The binder covers a largely helical surface on an RNA-binding protein from a Flavobacteriaceae bacterium, where hydrophobic side chains lie among charged ones. It is an antibody Fv, and its residues are numbered sequentially along each chain. All structures and outcomes described here come from a prediction model, not from measurement, and real binding may differ.

The target, possibly one domain of a larger protein: MSKRKFDIQKLSEVITEFSNQKQINPGLYNVRISEIWKNTMGKNILAYTEKVSLKKDKLYVKIKSSALKEELRFGESKITKLLNENIGSNSIKQIVFY

The starting design: VH: DVQLQESGPSLVKPSQTLSLTCSVTGDSFSRLFWSWIRKFPGNRLEYMGYVILEGSIFYNPSLKSRISITRDTSKNQYYLDLNSVTTEDTATYYCANTGGGYWGQGTLVTVSA VL: DIVLTQSPATLSVTPGNSVSLSCRASQSVGKNLHWYQQKSHESPRLLIKYASELQSGIPSRFSGSGSGTDFTLSINSVETEDFGMYFCQQRLSEPYTFGGGTKLEIK

The two are predicted to dock like this:
Amino acid sequence: MSKRKFDIQKLSEVITEFSNQKQINPGLYNVRISEIWKNTMGKNILAYTEKVSLKKDKLYVKIKSSALKEELRFGESKITKLLNENIGSNSIKQIVFY
Amino acid sequence: DVQLQESGPSLVKPSQTLSLTCSVTGDSFSRLFWSWIRKFPGNRLEYMGYVILEGSIFYNPSLKSRISITRDTSKNQYYLDLNSVTTEDTATYYCANTGGGYWGQGTLVTVSA
Amino acid sequence: DIVLTQSPATLSVTPGNSVSLSCRASQSVGKNLHWYQQKSHESPRLLIKYASELQSGIPSRFSGSGSGTDFTLSINSVETEDFGMYFCQQRLSEPYTFGGGTKLEIK
């Protein structure tokens, strides 16, 4: 109960800060997108994630497991929805797994 | 690679809850979509729902509030509960990791008064 | 829900001949259309991802094409082990849906 409420509240705070800072602090914006990836996808996926960067409307994610990369590609549409919900906008149009 | 196996009852009475277990062996840490899919008599397939990540869930609206999918990562298992079953829920039930194309062998569940 | 209509419902073919199976979506799914094979008393097997990407371990006689609403699964030189049911699935929009299937049978 408390853990779930804390996680949801923390993510909401990151989303709000993300929106406010994306025009002013591009470097911090990329740090915040990495935090959104971590909070959305969880520890197990993060362990295989080497790099996350948002360039315009494309999210580039380097994954060090080819099996996981295939799985993520197969679920791209759902993952894009989950990430955008956590951002609070339709900032991501496509995810590129490399 | 991943292997999946369904287990649970083959006969359930109307109004009861259908409970199935999917046991997963192999590398499950790199897999996301832990799904339940059923095949009705007449070869119609229905995507019931899935759990991914640390509890992100989708349920088919056709099942409304009757469905629950849960996961126990310590046992490498995930579960289907389908409440208030009727004879229209008679089907072969599959657990699947659809991203990798891995399916269990399926278990026929008959709902009969 | 996105409805997938497969045709024909049954397709009879002599082994060695080639066939094409159709799947049409009620609205565009882009390339988010996938093909499964299910033989008698077996589980479905993924053949094609994203309209045209052959799944690892699937023979090259299988191929897929199309985008948007009109999709085709092709089997070049059908072999006896290819007989069974074929389903398309869309994964663009929840709930994910399947077509009604095409039964491929020996002529």

At the outset, the heavy chain lies across target M41, N44, I45, L68, E71 and L72, and the light chain faces target E70, R73 and S77. Both chains reach target F74 and K78. Each step alters the working design, the best one found up to that point.

## Step 1: Heavy-chain 32 and 98

The heavy chain takes L to I at position 32, in CDR-H1, and T to F at position 98, in CDR-H3. Predicted binding is improved, and both changes enter the working design.

The binder shifts on the target. L32 lay against target I45, E71 and L72, whereas I32 only grazes E71, and heavy-chain F33 takes over the contacts with I45 and L72. The larger F98 keeps threonine's contact with target F74 and adds G75, where the absence of a side chain may leave room for a ring. Neither change can be credited alone.

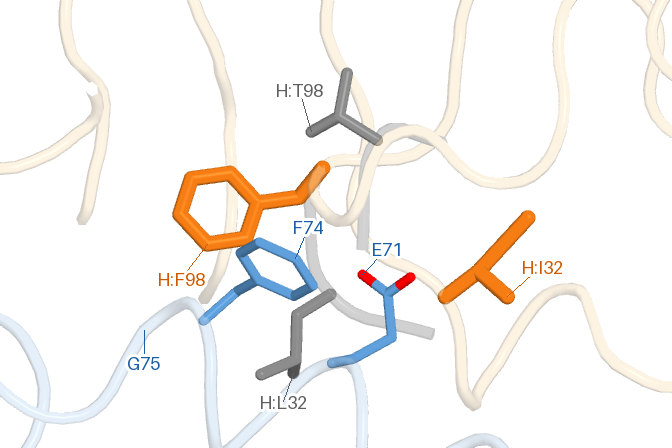
Heavy-chain L to I at 32 and T to F at 98 near target E71, F74 and G75, with the old binder laid onto the new pose, old side chains gray, new ones orange and target residues blue. Each close-up shows one of several predicted models, with close polar atoms joined by dashes; the text counts only contacts that most of the models share.

## Step 2: Heavy-chain 52

In CDR-H2, the change is I to A at position 52. Predicted affinity decreases sharply, and isoleucine stays.

Since the shift, heavy-chain I52 has rested against target K78, whose long hydrocarbon stem suits a nonpolar partner. With alanine, the model cannot place the binder reliably. The lost bulk may have supported this contact, the loop itself, or both.

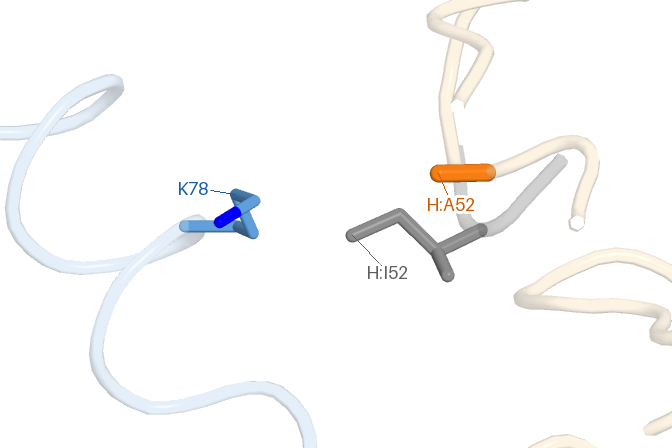
Heavy-chain I to A at 52, with target K78.

## Step 3: Heavy-chain 52 and 53

Here I to A at heavy-chain position 52 is paired with L to I at position 53. The variant underperforms badly in silico and is set aside.

The working design uses I52 against target K78 and L53 against target M41, but the variant has no dependable binding geometry. Alanine alone did the same, so isoleucine at 53 offers no rescue, and its own effect remains unknown.

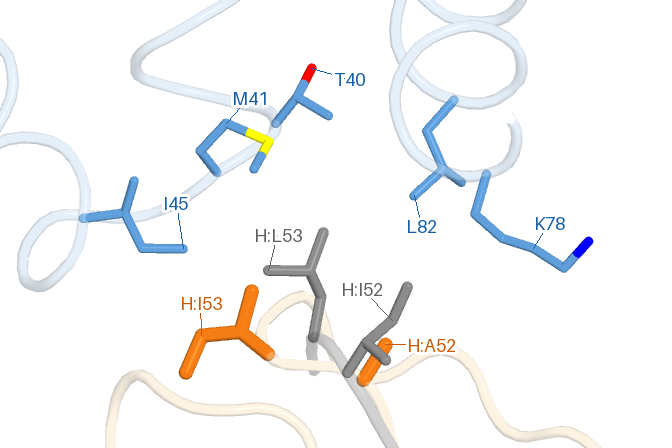
Heavy-chain I to A at 52 and L to I at 53, laid onto the earlier design's pose, with target T40, M41, I45, K78 and L82.

## Step 4: Heavy-chain 32 and light-chain 53

The changes are I to H at heavy-chain position 32 and E to D at light-chain position 53, in CDR-L2. This design is expected to be a weaker binder, and neither is kept.

H32 gains a hydrogen bond to target N44, where isoleucine only brushed E71. However, D53 loses the salt bridge that glutamate made with target R73, and light-chain Y50 also loses its packing against that arginine. Aspartate is one carbon shorter, so insufficient reach is a plausible cause, though the changes are not separated.

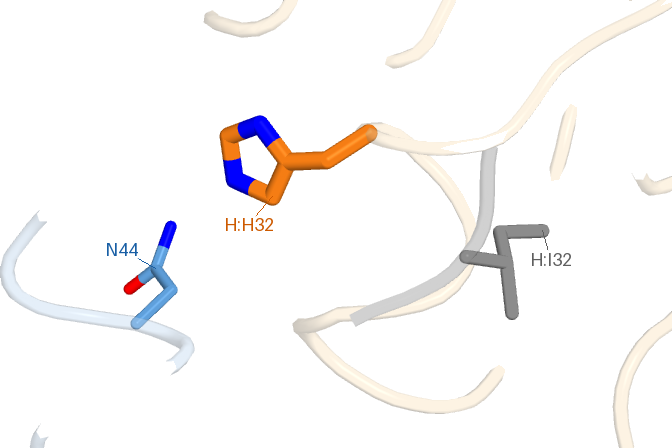
Heavy-chain I to H at 32 with target N44, the old binder laid onto the new pose.

## Step 5: Heavy-chain 31 and light-chain 49

R to Q at heavy-chain position 31 accompanies K to H at light-chain position 49, a framework site. The pair is computed to be unfavorable and is dropped.

R31 lay against target Y48, while glutamine only skims N44. H49 still meets target F74 but lacks lysine's salt bridge to E70, as expected of a shorter, mostly uncharged side chain. Either loss could matter.

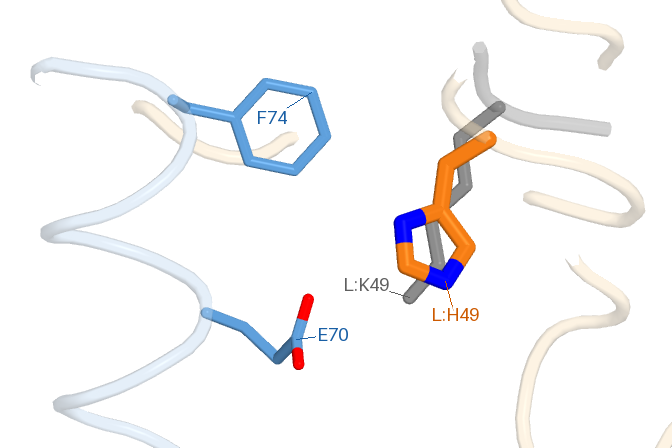
Light-chain K to H at 49, with target E70 and F74.

## Step 6: Light-chain 50

CDR-L2 receives Y to L at position 50. Predicted binding is reduced, so tyrosine remains.

Light-chain Y50 lay against target R73 and F74 and hydrogen-bonded to the R73 backbone. Leucine makes only a glancing contact with R73, and the salt bridge from light-chain E94 to target K78 also disappears. A flat ring probably covers the arginine and phenylalanine better than a branched aliphatic group can.

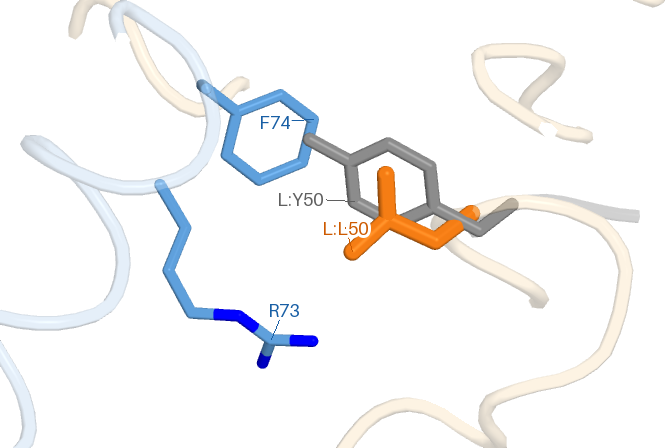
Light-chain Y to L at 50, with target R73 and F74.

## Step 7: Heavy-chain 31 and light-chain 49

This step combines R to G at heavy-chain position 31 with K to R at light-chain position 49. Predicted affinity decreases, and the working design stands.

R49 preserves both the salt bridge to target E70 and the contact with F74. Glycine, by contrast, gives up the contact with target Y48 and finds no lasting replacement. That points toward position 31, although a cost from the bulkier arginine at 49 cannot be excluded.

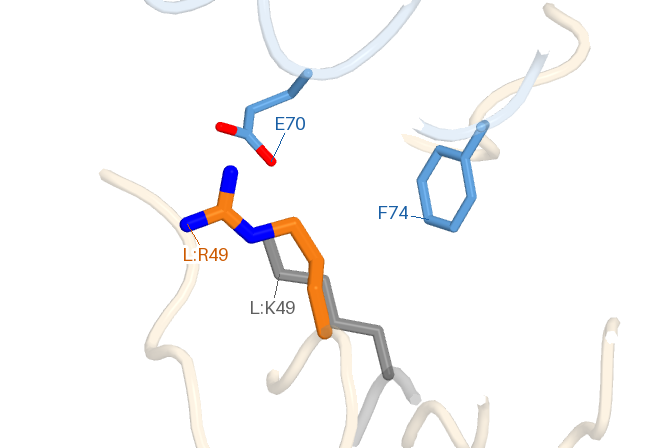
Light-chain K to R at 49, with target E70 and F74.

## Step 8: Heavy-chain 32 and 33

CDR-H1 takes I to P at position 32 and F to Y at position 33. The result is expected to be a far weaker binder and is discarded.

I32 had little contact to lose, but F33 nestled against target I45, E71 and L72, with a backbone hydrogen bond to E71. The variant yields no trustworthy pose. Proline may distort the loop, or tyrosine's hydroxyl may fit poorly among nonpolar neighbors.

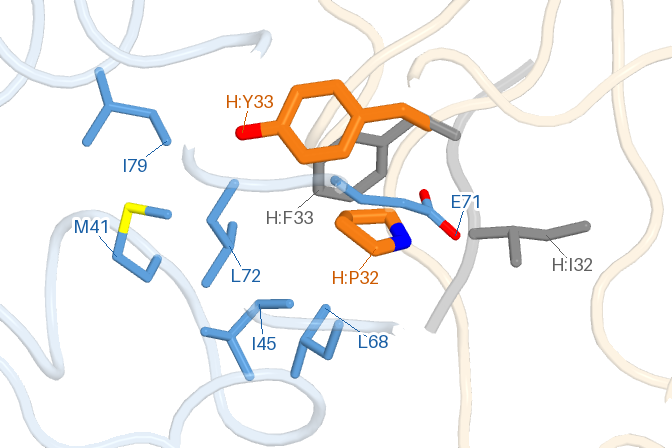
Heavy-chain I to P at 32 and F to Y at 33, with target M41, I45, L68, E71, L72 and I79.

## Step 9: Heavy-chain 53

The single change is L to Y at heavy-chain position 53. It underperforms in silico, and leucine is retained.

Tyrosine keeps leucine's contact with target M41, adds one with T40 and hydrogen-bonds to the T40 backbone. Meanwhile, heavy-chain I52 loses touch with target K78. The larger ring may gain its new contacts by displacing a more valuable neighbor.

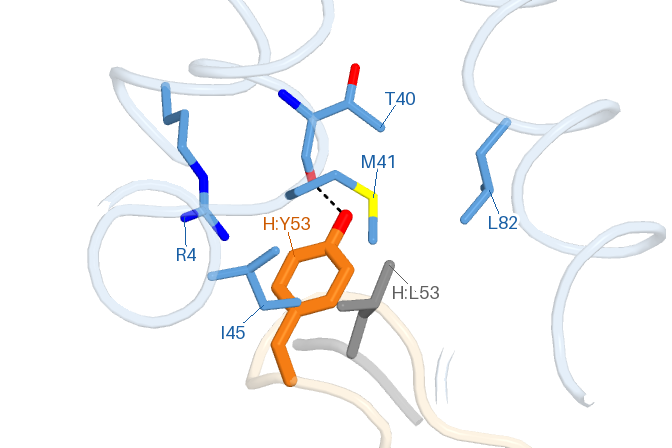
Heavy-chain L to Y at 53, with target R4, T40, M41, I45 and L82.

## Step 10: Light-chain 91

In CDR-L3, the change is R to S at position 91. Predicted binding is essentially unchanged, and the working design keeps arginine.

Both residues touch target F74. With serine, light-chain K49 and Y50 no longer press against F74, but Y96 of the same chain does, and Y50 gains a hydrogen bond to the F74 backbone. These exchanges seem to balance, suggesting that arginine's charge is dispensable here.

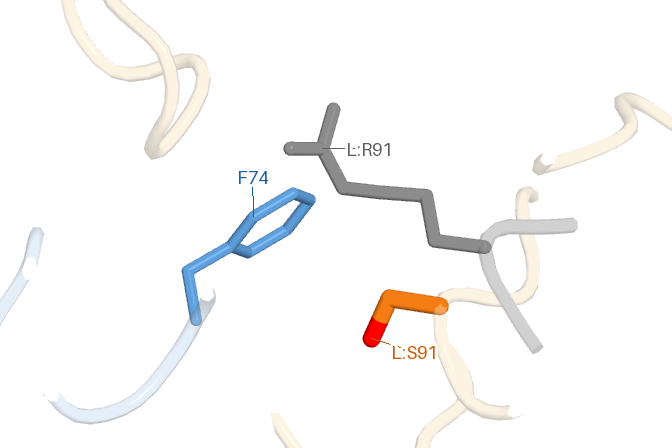
Light-chain R to S at 91, with target F74.

## Step 11: Heavy-chain 31 and 33

The heavy chain receives R to G at position 31 and F to P at position 33. Together they are computed to be strongly unfavorable, and neither goes forward.

Glycine again forfeits the contact with target Y48. P33 still touches target E71 but loses phenylalanine's contacts with I45 and L72, along with the backbone hydrogen bond, which proline cannot donate. Light-chain Y50 and E53 also lose interactions with target R73, so the disturbance appears to spread across both chains.

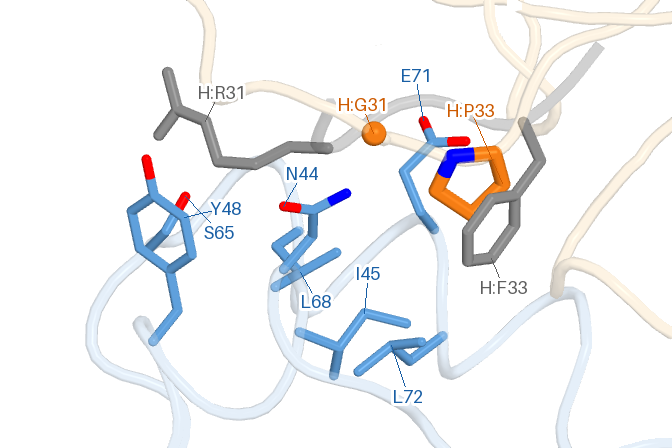
Heavy-chain R to G at 31 and F to P at 33, with target N44, I45, Y48, S65, L68, E71 and L72.

## Step 12: Light-chain 50

The change is Y to F at light-chain position 50. Predicted affinity increases, and F50 joins the working design.

Removing the hydroxyl ends the hydrogen bond to the target R73 backbone, yet the ring still lies against R73 and F74. In the heavy chain, F29, F33 and L53 gain contacts with target S65, L68 and I45, respectively, while N97 loses packing against E71. Set beside the leucine result, this suggests that the ring matters most and that losing the hydroxyl lets the binder settle more favorably.

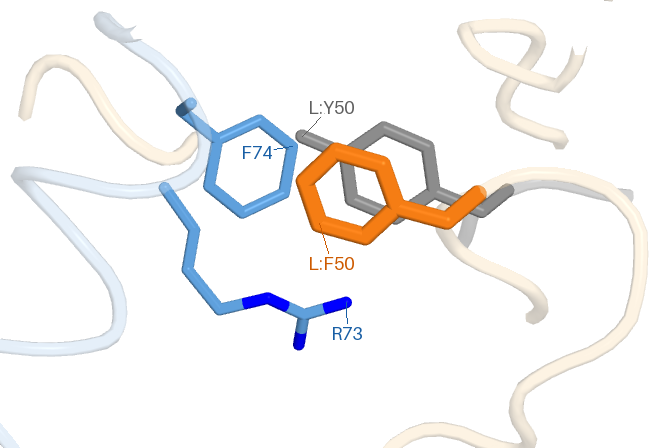
Light-chain Y to F at 50, with target R73 and F74.

## Step 13: Light-chain 92

CDR-L3 takes L to Y at position 92. The variant performs about equally in silico and is not adopted.

Leucine and tyrosine both only graze target S77. The position seems to lie at the rim of the interface, where a larger side chain finds little to engage.

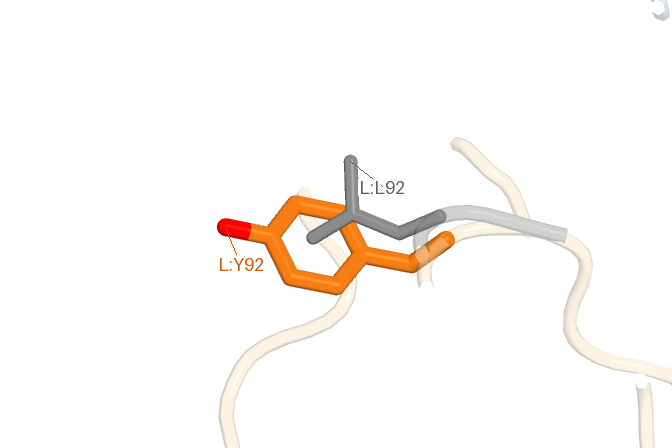
Light-chain L to Y at 92, with no target residue close enough to be drawn.

## Step 14: Heavy-chain 33 and light-chain 91

F to N at heavy-chain position 33 comes with R to F at light-chain position 91. Predicted binding is reduced, and both are left behind.

N33 hydrogen-bonds to target E71 but abandons the ring's contacts with I45, L68 and L72. F91 touches target F74, as arginine did. Elsewhere, heavy-chain G99 loses its backbone hydrogen bond to E71, and light-chain E53 approaches the similarly charged target E70. Uncovering the hydrophobic patch is a likely cost, though F91 may contribute.

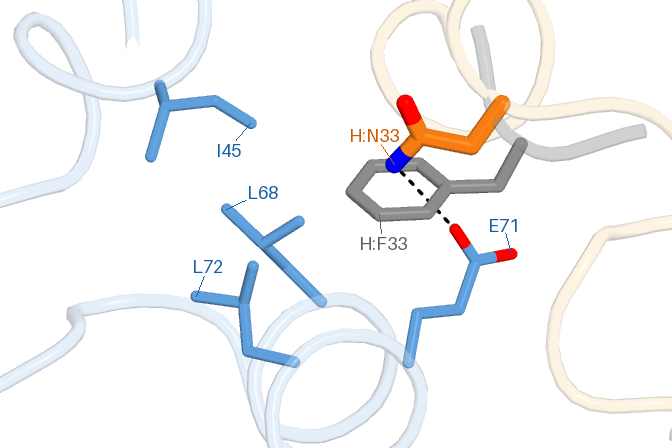
Heavy-chain F to N at 33, with target I45, L68, E71 and L72.

## Step 15: Light-chain 91 and 94

The light chain takes R to V at position 91 and E to D at position 94. A weaker binder is expected, so the working design stays as it is.

D94 forms a salt bridge with target K78, which glutamate was by now scarcely reaching. V91, however, loses hold of target F74, and heavy-chain F33 and L53 lose their contacts with target L68 and I45. The new charge pair apparently does not offset the lost packing.

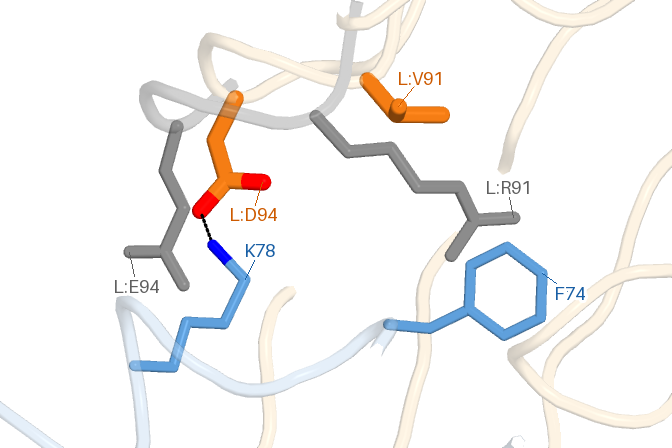
Light-chain R to V at 91 and E to D at 94, with target F74 and K78.

## Step 16: Heavy-chain 56 and light-chain 50

The changes are S to G at heavy-chain position 56, in CDR-H2, and F to M at light-chain position 50. Predicted affinity decreases steeply, and both are rejected.

Serine and glycine alike only skirt target K78 and L82. M50 loses the ring's contacts with target R73 and F74, and the salt bridge from light-chain E53 to R73 goes too. This fits a preference for an aromatic residue at 50, although glycine could also loosen CDR-H2.

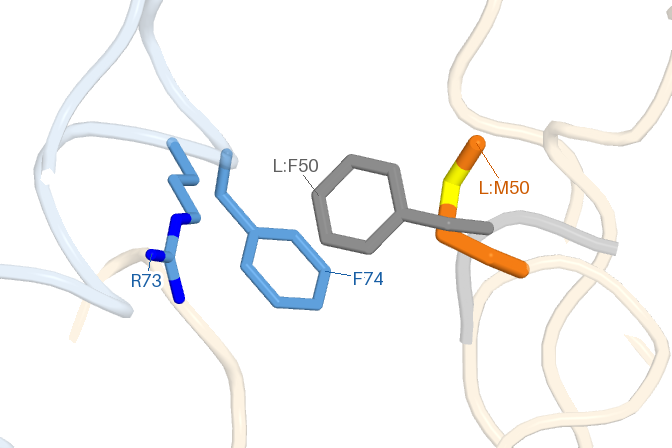
Light-chain F to M at 50, with target R73 and F74.

## Step 17: Heavy-chain 32 and light-chain 91

I to H at heavy-chain position 32 is combined with R to Q at light-chain position 91. The variant outperforms the working design in silico and replaces it.

H32 lies against target E71, whereas isoleucine had come to rest on N44. Q91 touches target F74 more lightly than arginine did. CDR-H1 rearranges: F29 leaves target Y48, S65 and A67, R31 regains Y48, and S30 and F33 form backbone hydrogen bonds to N44 and E71, respectively. This reseating may explain the gain. Histidine also appeared in the unfavorable pair of step 4, so its value may depend on the surrounding residues.

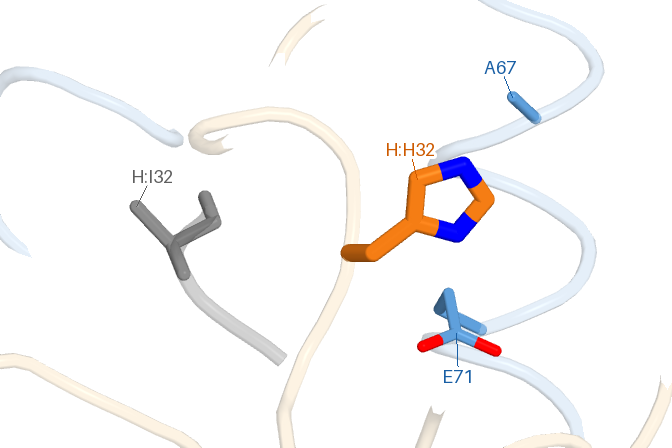
Heavy-chain I to H at 32 with target A67 and E71, the old binder laid onto the new pose.

## What the target asks of a binder

The design from step 17 is the best overall, with a confidently modelled interface and far stronger predicted binding than the start. It carries heavy-chain H32 and F98 and light-chain F50 and Q91.

Its sequence: VH: DVQLQESGPSLVKPSQTLSLTCSVTGDSFSRHFWSWIRKFPGNRLEYMGYVILEGSIFYNPSLKSRISITRDTSKNQYYLDLNSVTTEDTATYYCANFGGGYWGQGTLVTVSA VL: DIVLTQSPATLSVTPGNSVSLSCRASQSVGKNLHWYQQKSHESPRLLIKFASELQSGIPSRFSGSGSGTDFTLSINSVETEDFGMYFCQQQLSEPYTFGGGTKLEIK

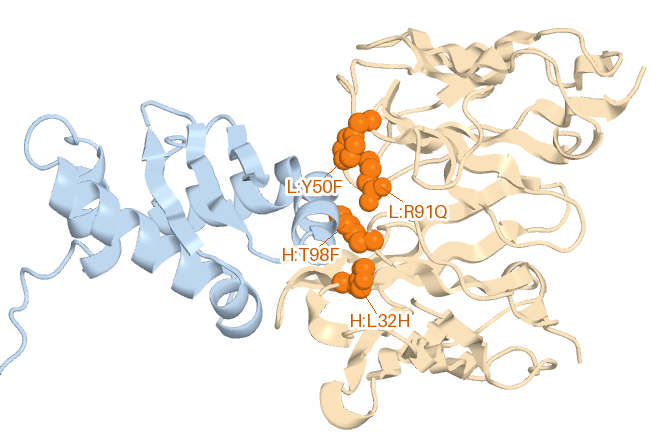
The whole final complex, with the target pale blue, the binder pale orange and side chains that differ from the start as orange spheres.

The predictions favor aromatic rings at three central sites: heavy-chain F33 against target I45 and L72, heavy-chain F98 against F74 and G75, and light-chain F50 against R73 and F74. Target E71 anchors hydrogen bonds from heavy-chain residues 33, 97, 98 and 99. In CDR-H2, the favored side chains are aliphatic, with I52 retaining its bulk and L53 meeting target M41.

Around this center, the favored design has long charged side chains. Light-chain K49, E53 and E94 pair with target E70, R73 and K78, respectively, and heavy-chain R31 lies against Y48. Light-chain 91 accepts the polar residues serine and glutamine, and light-chain 92 tolerates tyrosine.

The predictions argue against alanine at heavy-chain 52 and nonaromatic residues at light-chain 50. On the less direct evidence of paired changes, they also discourage proline at heavy-chain 32 or 33, replacing heavy-chain R31 or F33, and shortening light-chain K49 or E53. An added hydrogen bond or salt bridge tends not to help when it comes at the expense of existing packing.